Substitutions in a minibinder designed against a bacterial N-acetyltransferase

The target was UDP-4-amino-4,6-dideoxy-N-acetyl-beta-L-altrosamine N-acetyltransferase from Pseudomonadota, possibly represented by a single domain.

Target sequence: MSTPNSRFVPLSAELLEVIRVWRNSPRISDKMLSNQPISAAQQQSWFVGLEGDTERRYLVFCQEQTPVGMLYFTAITPARCSWGCYIGAEAVWPGSGLLLEVAALDYAFDRLGVDCLHAEVLDFNLPPQRMHKVFGYRLVTTQPDALQRNGQQHALLHYEYACAEWQANRDKVIASLPRQIREGIARISFTDY

The site combined helical residues of the target (G95, L98, P127, R130, M131, V134, S176 and R179 to R182) with loop residues (M1, E90, A91, V92, P94, L177 and P178). A 63-residue minibinder faced it mainly through its third and fourth helices.

Starting binder sequence: SFQKKLKKLLKKYGGDLDDADEIMEIPDPDDAYDKAIEIAKSMSPENAKKFVKEFLLIYLASE

Predicted complex (target, then binder):
Amino acid sequence: MSTPNSRFVPLSAELLEVIRVWRNSPRISDKMLSNQPISAAQQQSWFVGLEGDTERRYLVFCQEQTPVGMLYFTAITPARCSWGCYIGAEAVWPGSGLLLEVAALDYAFDRLGVDCLHAEVLDFNLPPQRMHKVFGYRLVTTQPDALQRNGQQHALLHYEYACAEWQANRDKVIASLPRQIREGIARISFTDY
Amino acid sequence: SFQKKLKKLLKKYGGDLDDADEIMEIPDPDDAYDKAIEIAKSMSPENAKKFVKEFLLIYLASE
């Protein structure tokens, strides 16, 4: 499998329908706190609301000029923000999840300049929990009964990463990954927001 | 164990379960990636990508 070039670009109007279809798919929506279908009108209204909003940033994750997912930051203050992502395309380069972990940390600390990055993961959504552990996130809070779905209560896991810790750990964490994954990480680019 | 998790993953994507029996824990990440690619050669292109992704997760999370 060839190592792709990965580019992160600000969300634009022409991609709203693509991301709406992705976000409404059960594979993605079932792993979110809100899984109600999003209409085209709701999506358009939400997108208009992003204009001038300094507390949120939404980036399209592209590989070889093809949109494949989303990387987003919310609750942005000078001190901290939260992040999330999803892969909309059905089959992507196998390193894409690991690459998104690096992209989130690098963007938050180098581009947004926050001191701390937060992530929230539902208790049944195991792959992000494992990836966060590999990268050295701290599980700081478990919020019980955060979601009732299909007759079950689910906890929301809160993860945290400090900028100083990423600065200290980045090279070691990346060196622990296979060479092809490290090459993909080296090919990340961010377009100015 | 890694071998047990790998057997489950091979069954999920239609791989050869004997690969799990023959694999010792792989200490070098580059060799682990190359092994995952080799195992995935018998799979469809879509399943190969999913298998290699999940293989990396169980490999990297094993501690």

All structures were computed, and each change in binding reflects how a structural model rated the interface, not a measurement. Each variant was made from, and compared with, the best design up to that point, termed the parent sequence. All substitutions were in the binder.

Variant 1 combined E46K, F51Y and K53A in helix 4. E46 had rested on the target's A91, near the like charge of E90, K53 had lain against the target's P94, and F51 had made no stable contact. In essence, the substitutions pushed predicted binding upward, and the variant became the parent sequence. K46 kept the A91 contact and formed a salt bridge with E90, A53 still touched P94, and Y51 stayed out of the interface. Turning a repulsion into an attraction was the likeliest explanation, although the charge reversal was not tested alone.

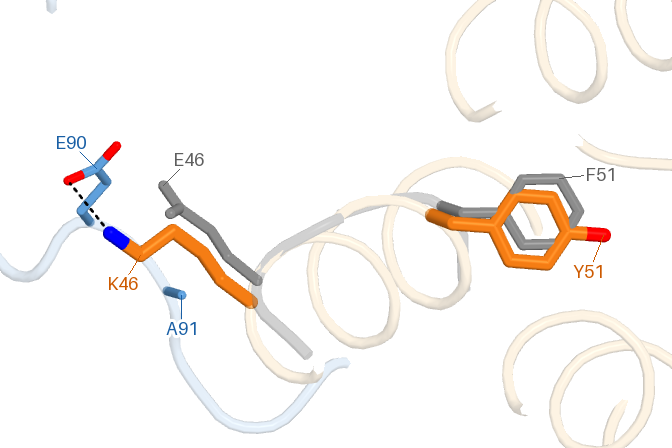
E46K and F51Y with target residues E90 and A91; in close-ups, old side chains are gray, new ones orange and target residues blue. Dashes in these pictures mark polar contacts in a single prediction; some don't hold up in repeat predictions, and the text doesn't count them.

Variant 2 carried V52A and L56M in helix 4, where V52 had contacted the target's P94 and L56 had sat against L98 and I181. Against the parent sequence, predicted binding showed a large advantage to the parent. The model could not place the variant reliably. Alanine offers less nonpolar surface than valine, and methionine is more flexible than leucine, so either may have loosened the fit on this hydrophobic patch.

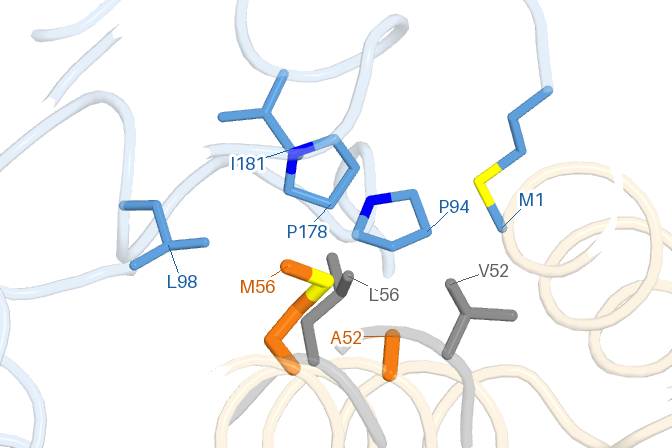
L56M and V52A with target residues M1, P94, L98, P178 and I181.

Variant 3 paired K5G in helix 1 with L57A in helix 4. K5 had been near the like charge of the target's R130, and L57 had packed against P127, R130 and M131. According to the structural model, the pair greatly decreased binding, and it was discarded. No dependable binding mode emerged. Any relief of repulsion was probably outweighed by the loss of leucine packing, or by glycine destabilizing the first helix.

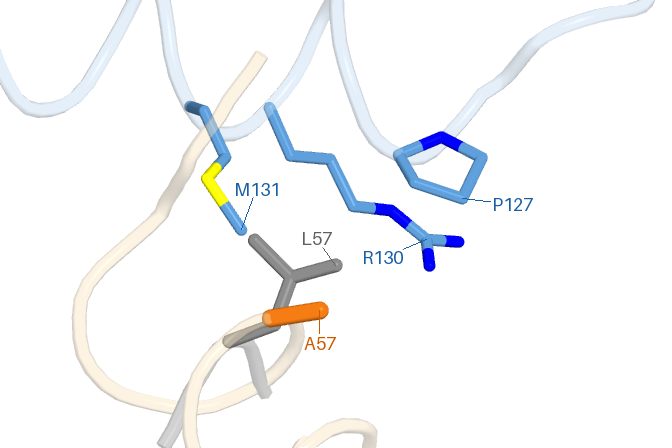
L57A, overlaid on the parent's pose, with target residues P127, R130 and M131.

Variant 4 introduced D34E in helix 3 and K49I in helix 4. D34 had hydrogen-bonded to the target's Q180, while K49 had stretched across M1, A91 and V92. These substitutions drove predicted binding sharply downward and were not retained. E34 traded the hydrogen bond for a salt bridge with R179, and I49 reached M1 and A91 but not V92. Elsewhere, binder K46 lost A91 and binder L57 gained L98. The shorter, branched isoleucine may have covered the loop less well than lysine's long aliphatic stem, and the new salt bridge evidently did not compensate.

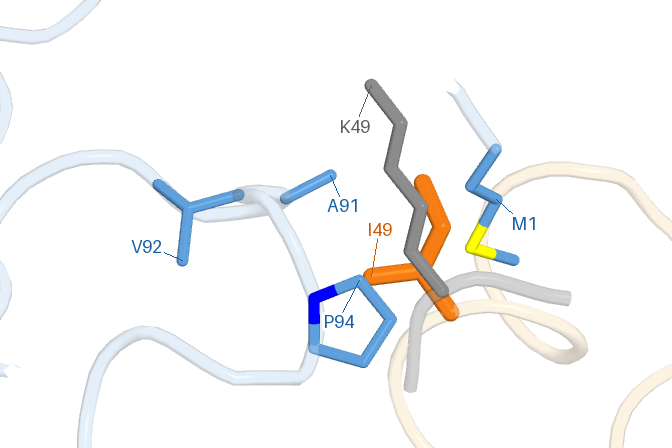
K49I with target residues M1, A91, V92 and P94.

Variant 5 placed A53E, L57D and L60E along helix 4. A53 had touched the target's P94, L57 had contacted P127, R130 and M131, and L60 had met L98 and V134. The predicted comparison favored the parent sequence by a wide margin. The variant had no well-defined position on the target. Carboxylates are costly to remove from water, and this largely nonpolar surface probably offered little in return, despite the nearby R130.

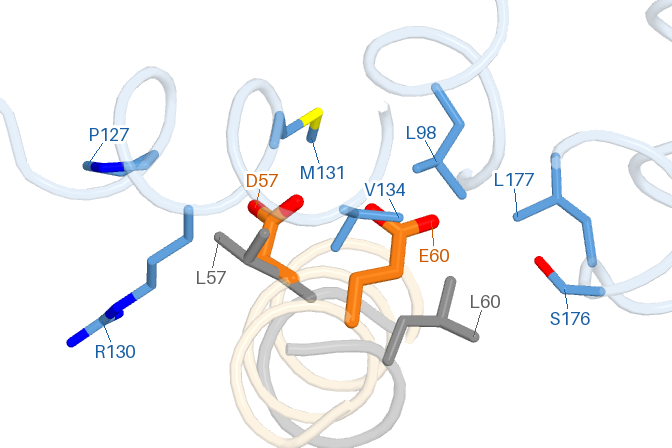
L60E and L57D, overlaid on the parent's pose, with target residues L98, P127, R130, M131, V134, S176 and L177.

Variant 6 combined Q3R in helix 1 with P29I in helix 3. Q3 had no persistent target contact, and P29 had rested on the target's P178. The model indicated that the pair increased binding, and both substitutions were carried forward. I29 remained on P178, R3 stayed outside the interface, and binder D30 lost its salt bridge with R182. Isoleucine may have presented a better nonpolar surface to P178, but the contacts did not clearly account for the gain.

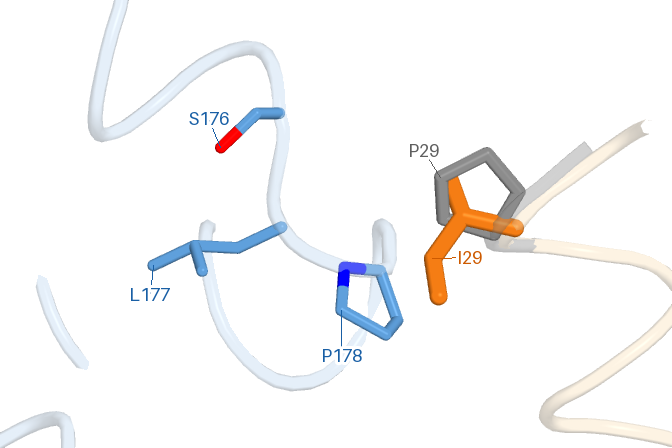
P29I with target residues S176, L177 and P178.

Variant 7 contained D30V, I37Y and L57E. In helix 3, D30 had hydrogen-bonded to the backbone of the target's R179 and I37 had touched M1; in helix 4, L57 had covered P127, R130 and M131. Overall, the set moved predicted binding steeply downward and was dropped. The model found no convincing complex. Valine cannot form a side-chain hydrogen bond, tyrosine adds bulk, and glutamate puts charge in a packed position, so any of the three could have contributed.

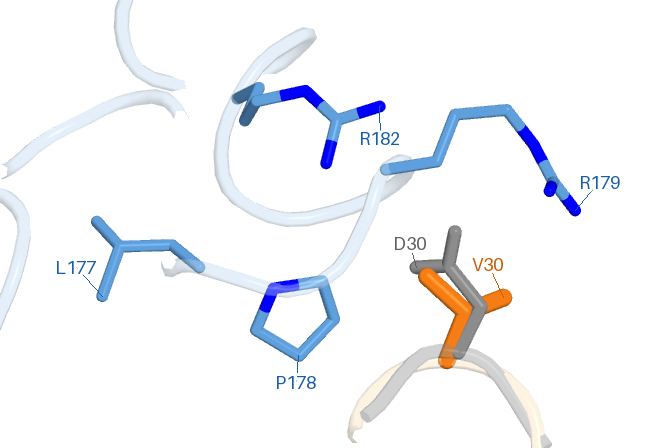
D30V, overlaid on the parent's pose, with target residues L177, P178, R179 and R182.

Variant 8 made A53L and A61N in helix 4. A53 had sat on the target's P94, whereas A61 had only grazed R130 and V134. In predicted binding, the advantage went heavily to the parent sequence. L53 contacted M131 instead of P94, and N61 brushed R130, K133 and V134. Binder K46 lost its E90 salt bridge and A91 contact, while binder K49 left M1 and came near the like charge of R27. Binder D30 gained packing and a salt bridge with R179. These scattered changes suggested a shift of the whole binder, perhaps because leucine fitted poorly beside P94.

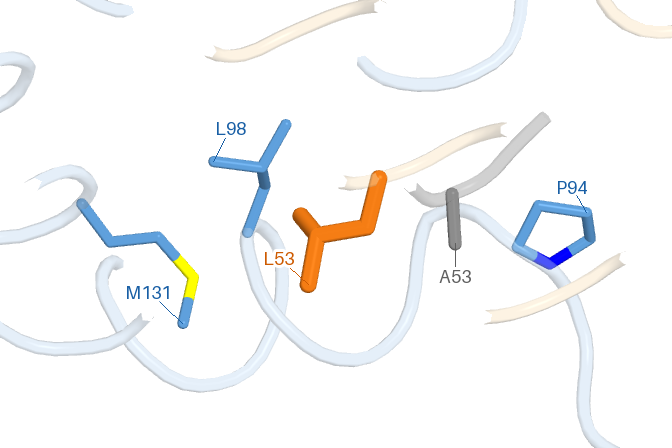
A53L with target residues P94, L98 and M131.

Variant 9 coupled A53V with L60Y in helix 4. A53 had contacted the target's P94, and L60 had nestled among L98, V134 and L177. As modelled, the pair strongly decreased binding, and it was set aside. Its placement on the target was uncertain. Both side chains grew, so crowding was plausible, particularly from a rigid, hydroxyl-bearing ring in a space that had held leucine.

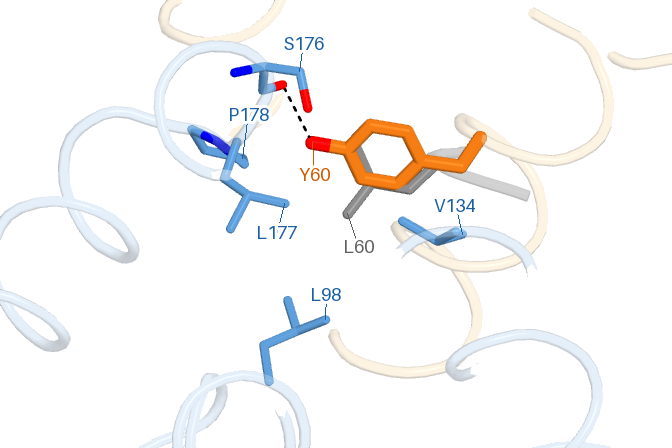
L60Y with target residues L98, V134, S176, L177 and P178.

Variant 10 carried F2L in helix 1 and E63Q at the C terminus, where neither original residue had consistently touched the target. The substitutions pushed predicted binding upward, and this variant became the parent sequence. Both new residues also stayed clear of the target, but binder L56 gained a contact with P94. A small indirect adjustment of the fold or pose was possible, though direct contacts at the substituted positions offered no explanation.

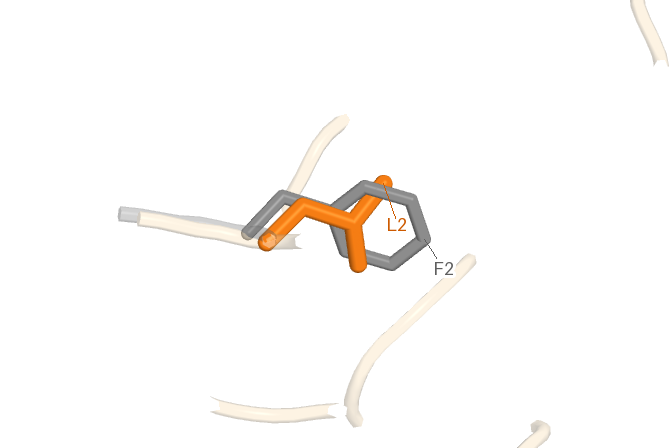
F2L, with no target residue near enough to be drawn.

Variant 11 introduced E25K in helix 2 and S62D in helix 4, both at positions without stable target contacts. Against the parent sequence, predicted binding was roughly a tie, and the parent was kept. Neither new side chain engaged the target, although binder K5 was no longer close to R130. These positions probably tolerated the changes in charge because they lay outside the interface.

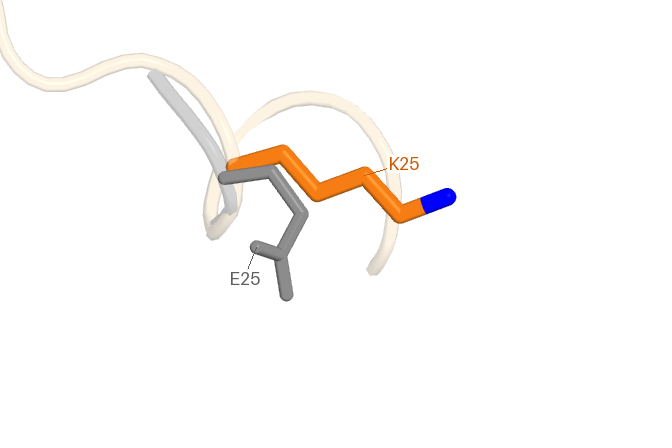
E25K, with no target residue near enough to be drawn.

Variant 12 combined D30Y in helix 3 with K49L in helix 4. D30 had bonded to the backbone of the target's R179, and K49 had spanned M1, A91 and V92. According to the model, the pair decreased binding substantially, so it was not adopted. No reliable complex was obtained. As in variants 7 and 4, respectively, the likely costs were the loss of a compact hydrogen-bond acceptor at position 30 and of lysine's reach at position 49.

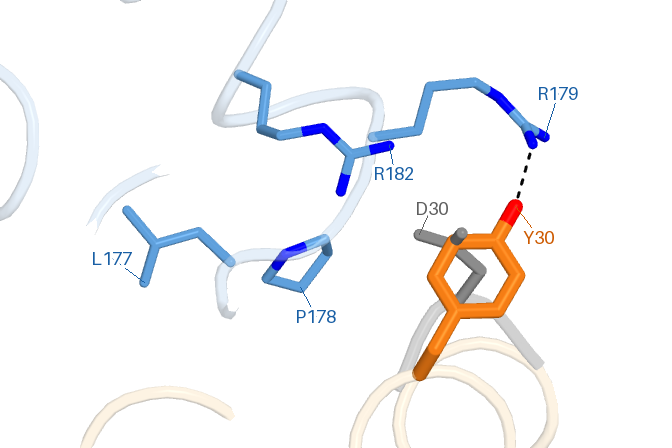
D30Y with target residues L177, P178, R179 and R182.

Variant 13 comprised the reversions I29P and K46E together with L56I. I29 had touched the target's P178, K46 had lain on E90 and A91, and L56 had contacted P94, L98, P178 and I181. The set sent predicted binding far downward and was discarded. P29 made no lasting contact, E46 only skimmed R27 and E90, and I56 lost P94 while keeping its other partners. Binder K50 lost a salt bridge with E90, I37 lost M1, and L57 lost P127. Meanwhile, binder D30 gained a salt bridge with R182, and D34 bonded to R179 and Q180. Restoring an acid near E90 may have displaced helix 4, a cost that the added polar contacts of helix 3 apparently did not repay.

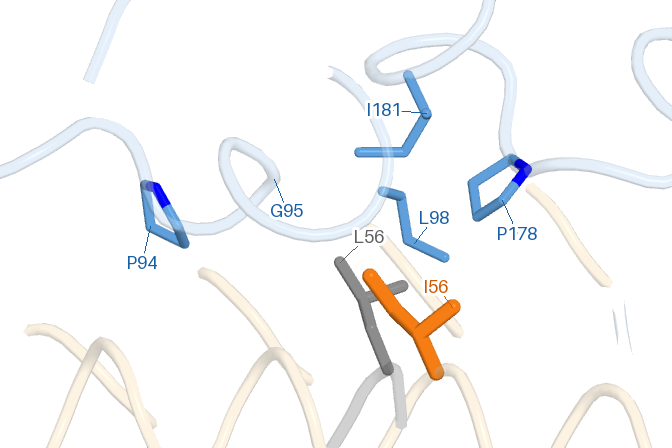
L56I with target residues P94, G95, L98, P178 and I181.

Variant 14 carried only K46E and L56I, again replacing the lysine on the target's E90 and A91 and the leucine among P94, L98, P178 and I181. The parent sequence held a large advantage in predicted binding. This time the model settled on no trustworthy pose. A large loss therefore did not require I29P, but repulsion from E90 could not be separated from a poorer fit of the beta-branched isoleucine.

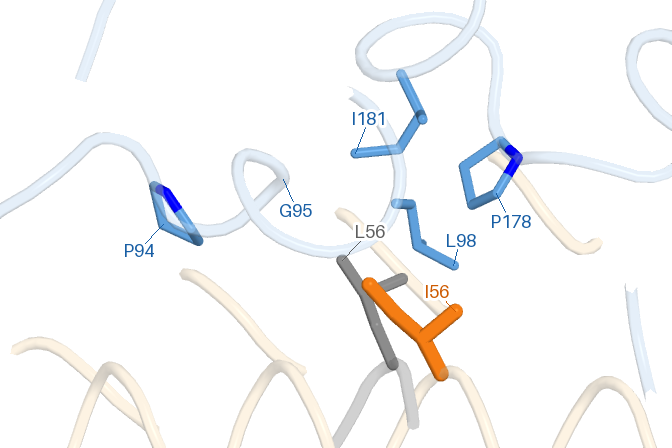
L56I with target residues P94, G95, L98, P178 and I181.

Variant 15 paired Y33L in helix 3 with the reversion A53K in helix 4. Y33 had covered the target's P178, Q180 and I181, and A53 had touched P94. In the model, the pair greatly decreased binding, and it was not retained. L33 reached only P178, whereas K53 still contacted P94, which binder K49 now also touched. Binder K50 lost its E90 salt bridge, L56 lost I181, and L60 lost V134. Removal of the broad aromatic ring was a likely cause, since the starting design had accommodated K53, although the lysine may have contributed.

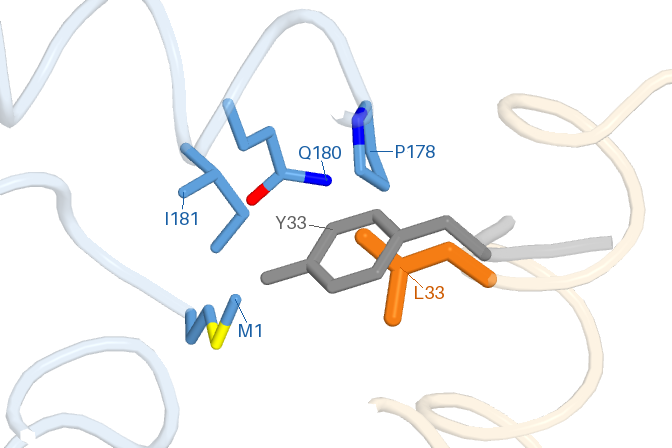
Y33L with target residues M1, P178, Q180 and I181.

The best design overall was variant 10, which carried F2L, Q3R, P29I, E46K, F51Y, K53A and E63Q relative to the start. Its interface was modelled with confidence, and its predicted binding was far better than that of the starting design.

Final binder sequence: SLRKKLKKLLKKYGGDLDDADEIMEIPDIDDAYDKAIEIAKSMSPKNAKKYVAEFLLIYLASQ

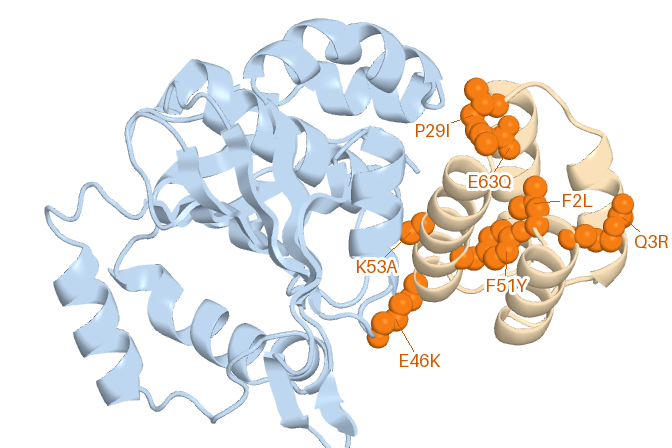
The final complex, with the target in pale blue, the binder in pale orange and side chains that differ from the start as orange spheres.

Because substitutions were always made in groups, the preferences at individual positions remain inferences. The predictions favored a nonpolar face on binder helix 4, with V52 and a small A53 against the target's P94, L56 among P94, L98, P178 and I181, L57 on P127, R130 and M131, and L60 among L98, V134 and L177. Beside that face, they favored long, positive side chains, with K46 and K50 at the target's E90 and K49 across M1, A91 and V92. On helix 3, they favored nonpolar I29 on the target's P178, the hydrogen-bond acceptor D30 at the R179 backbone, aromatic Y33 over P178, Q180 and I181, and I37 on M1. They disfavored variants that placed acids on the nonpolar face or near E90, enlarged position 53, shortened position 49, or replaced D30 or Y33. Even conservative replacements of the interface leucines accompanied large predicted losses, so those residues appeared best left intact.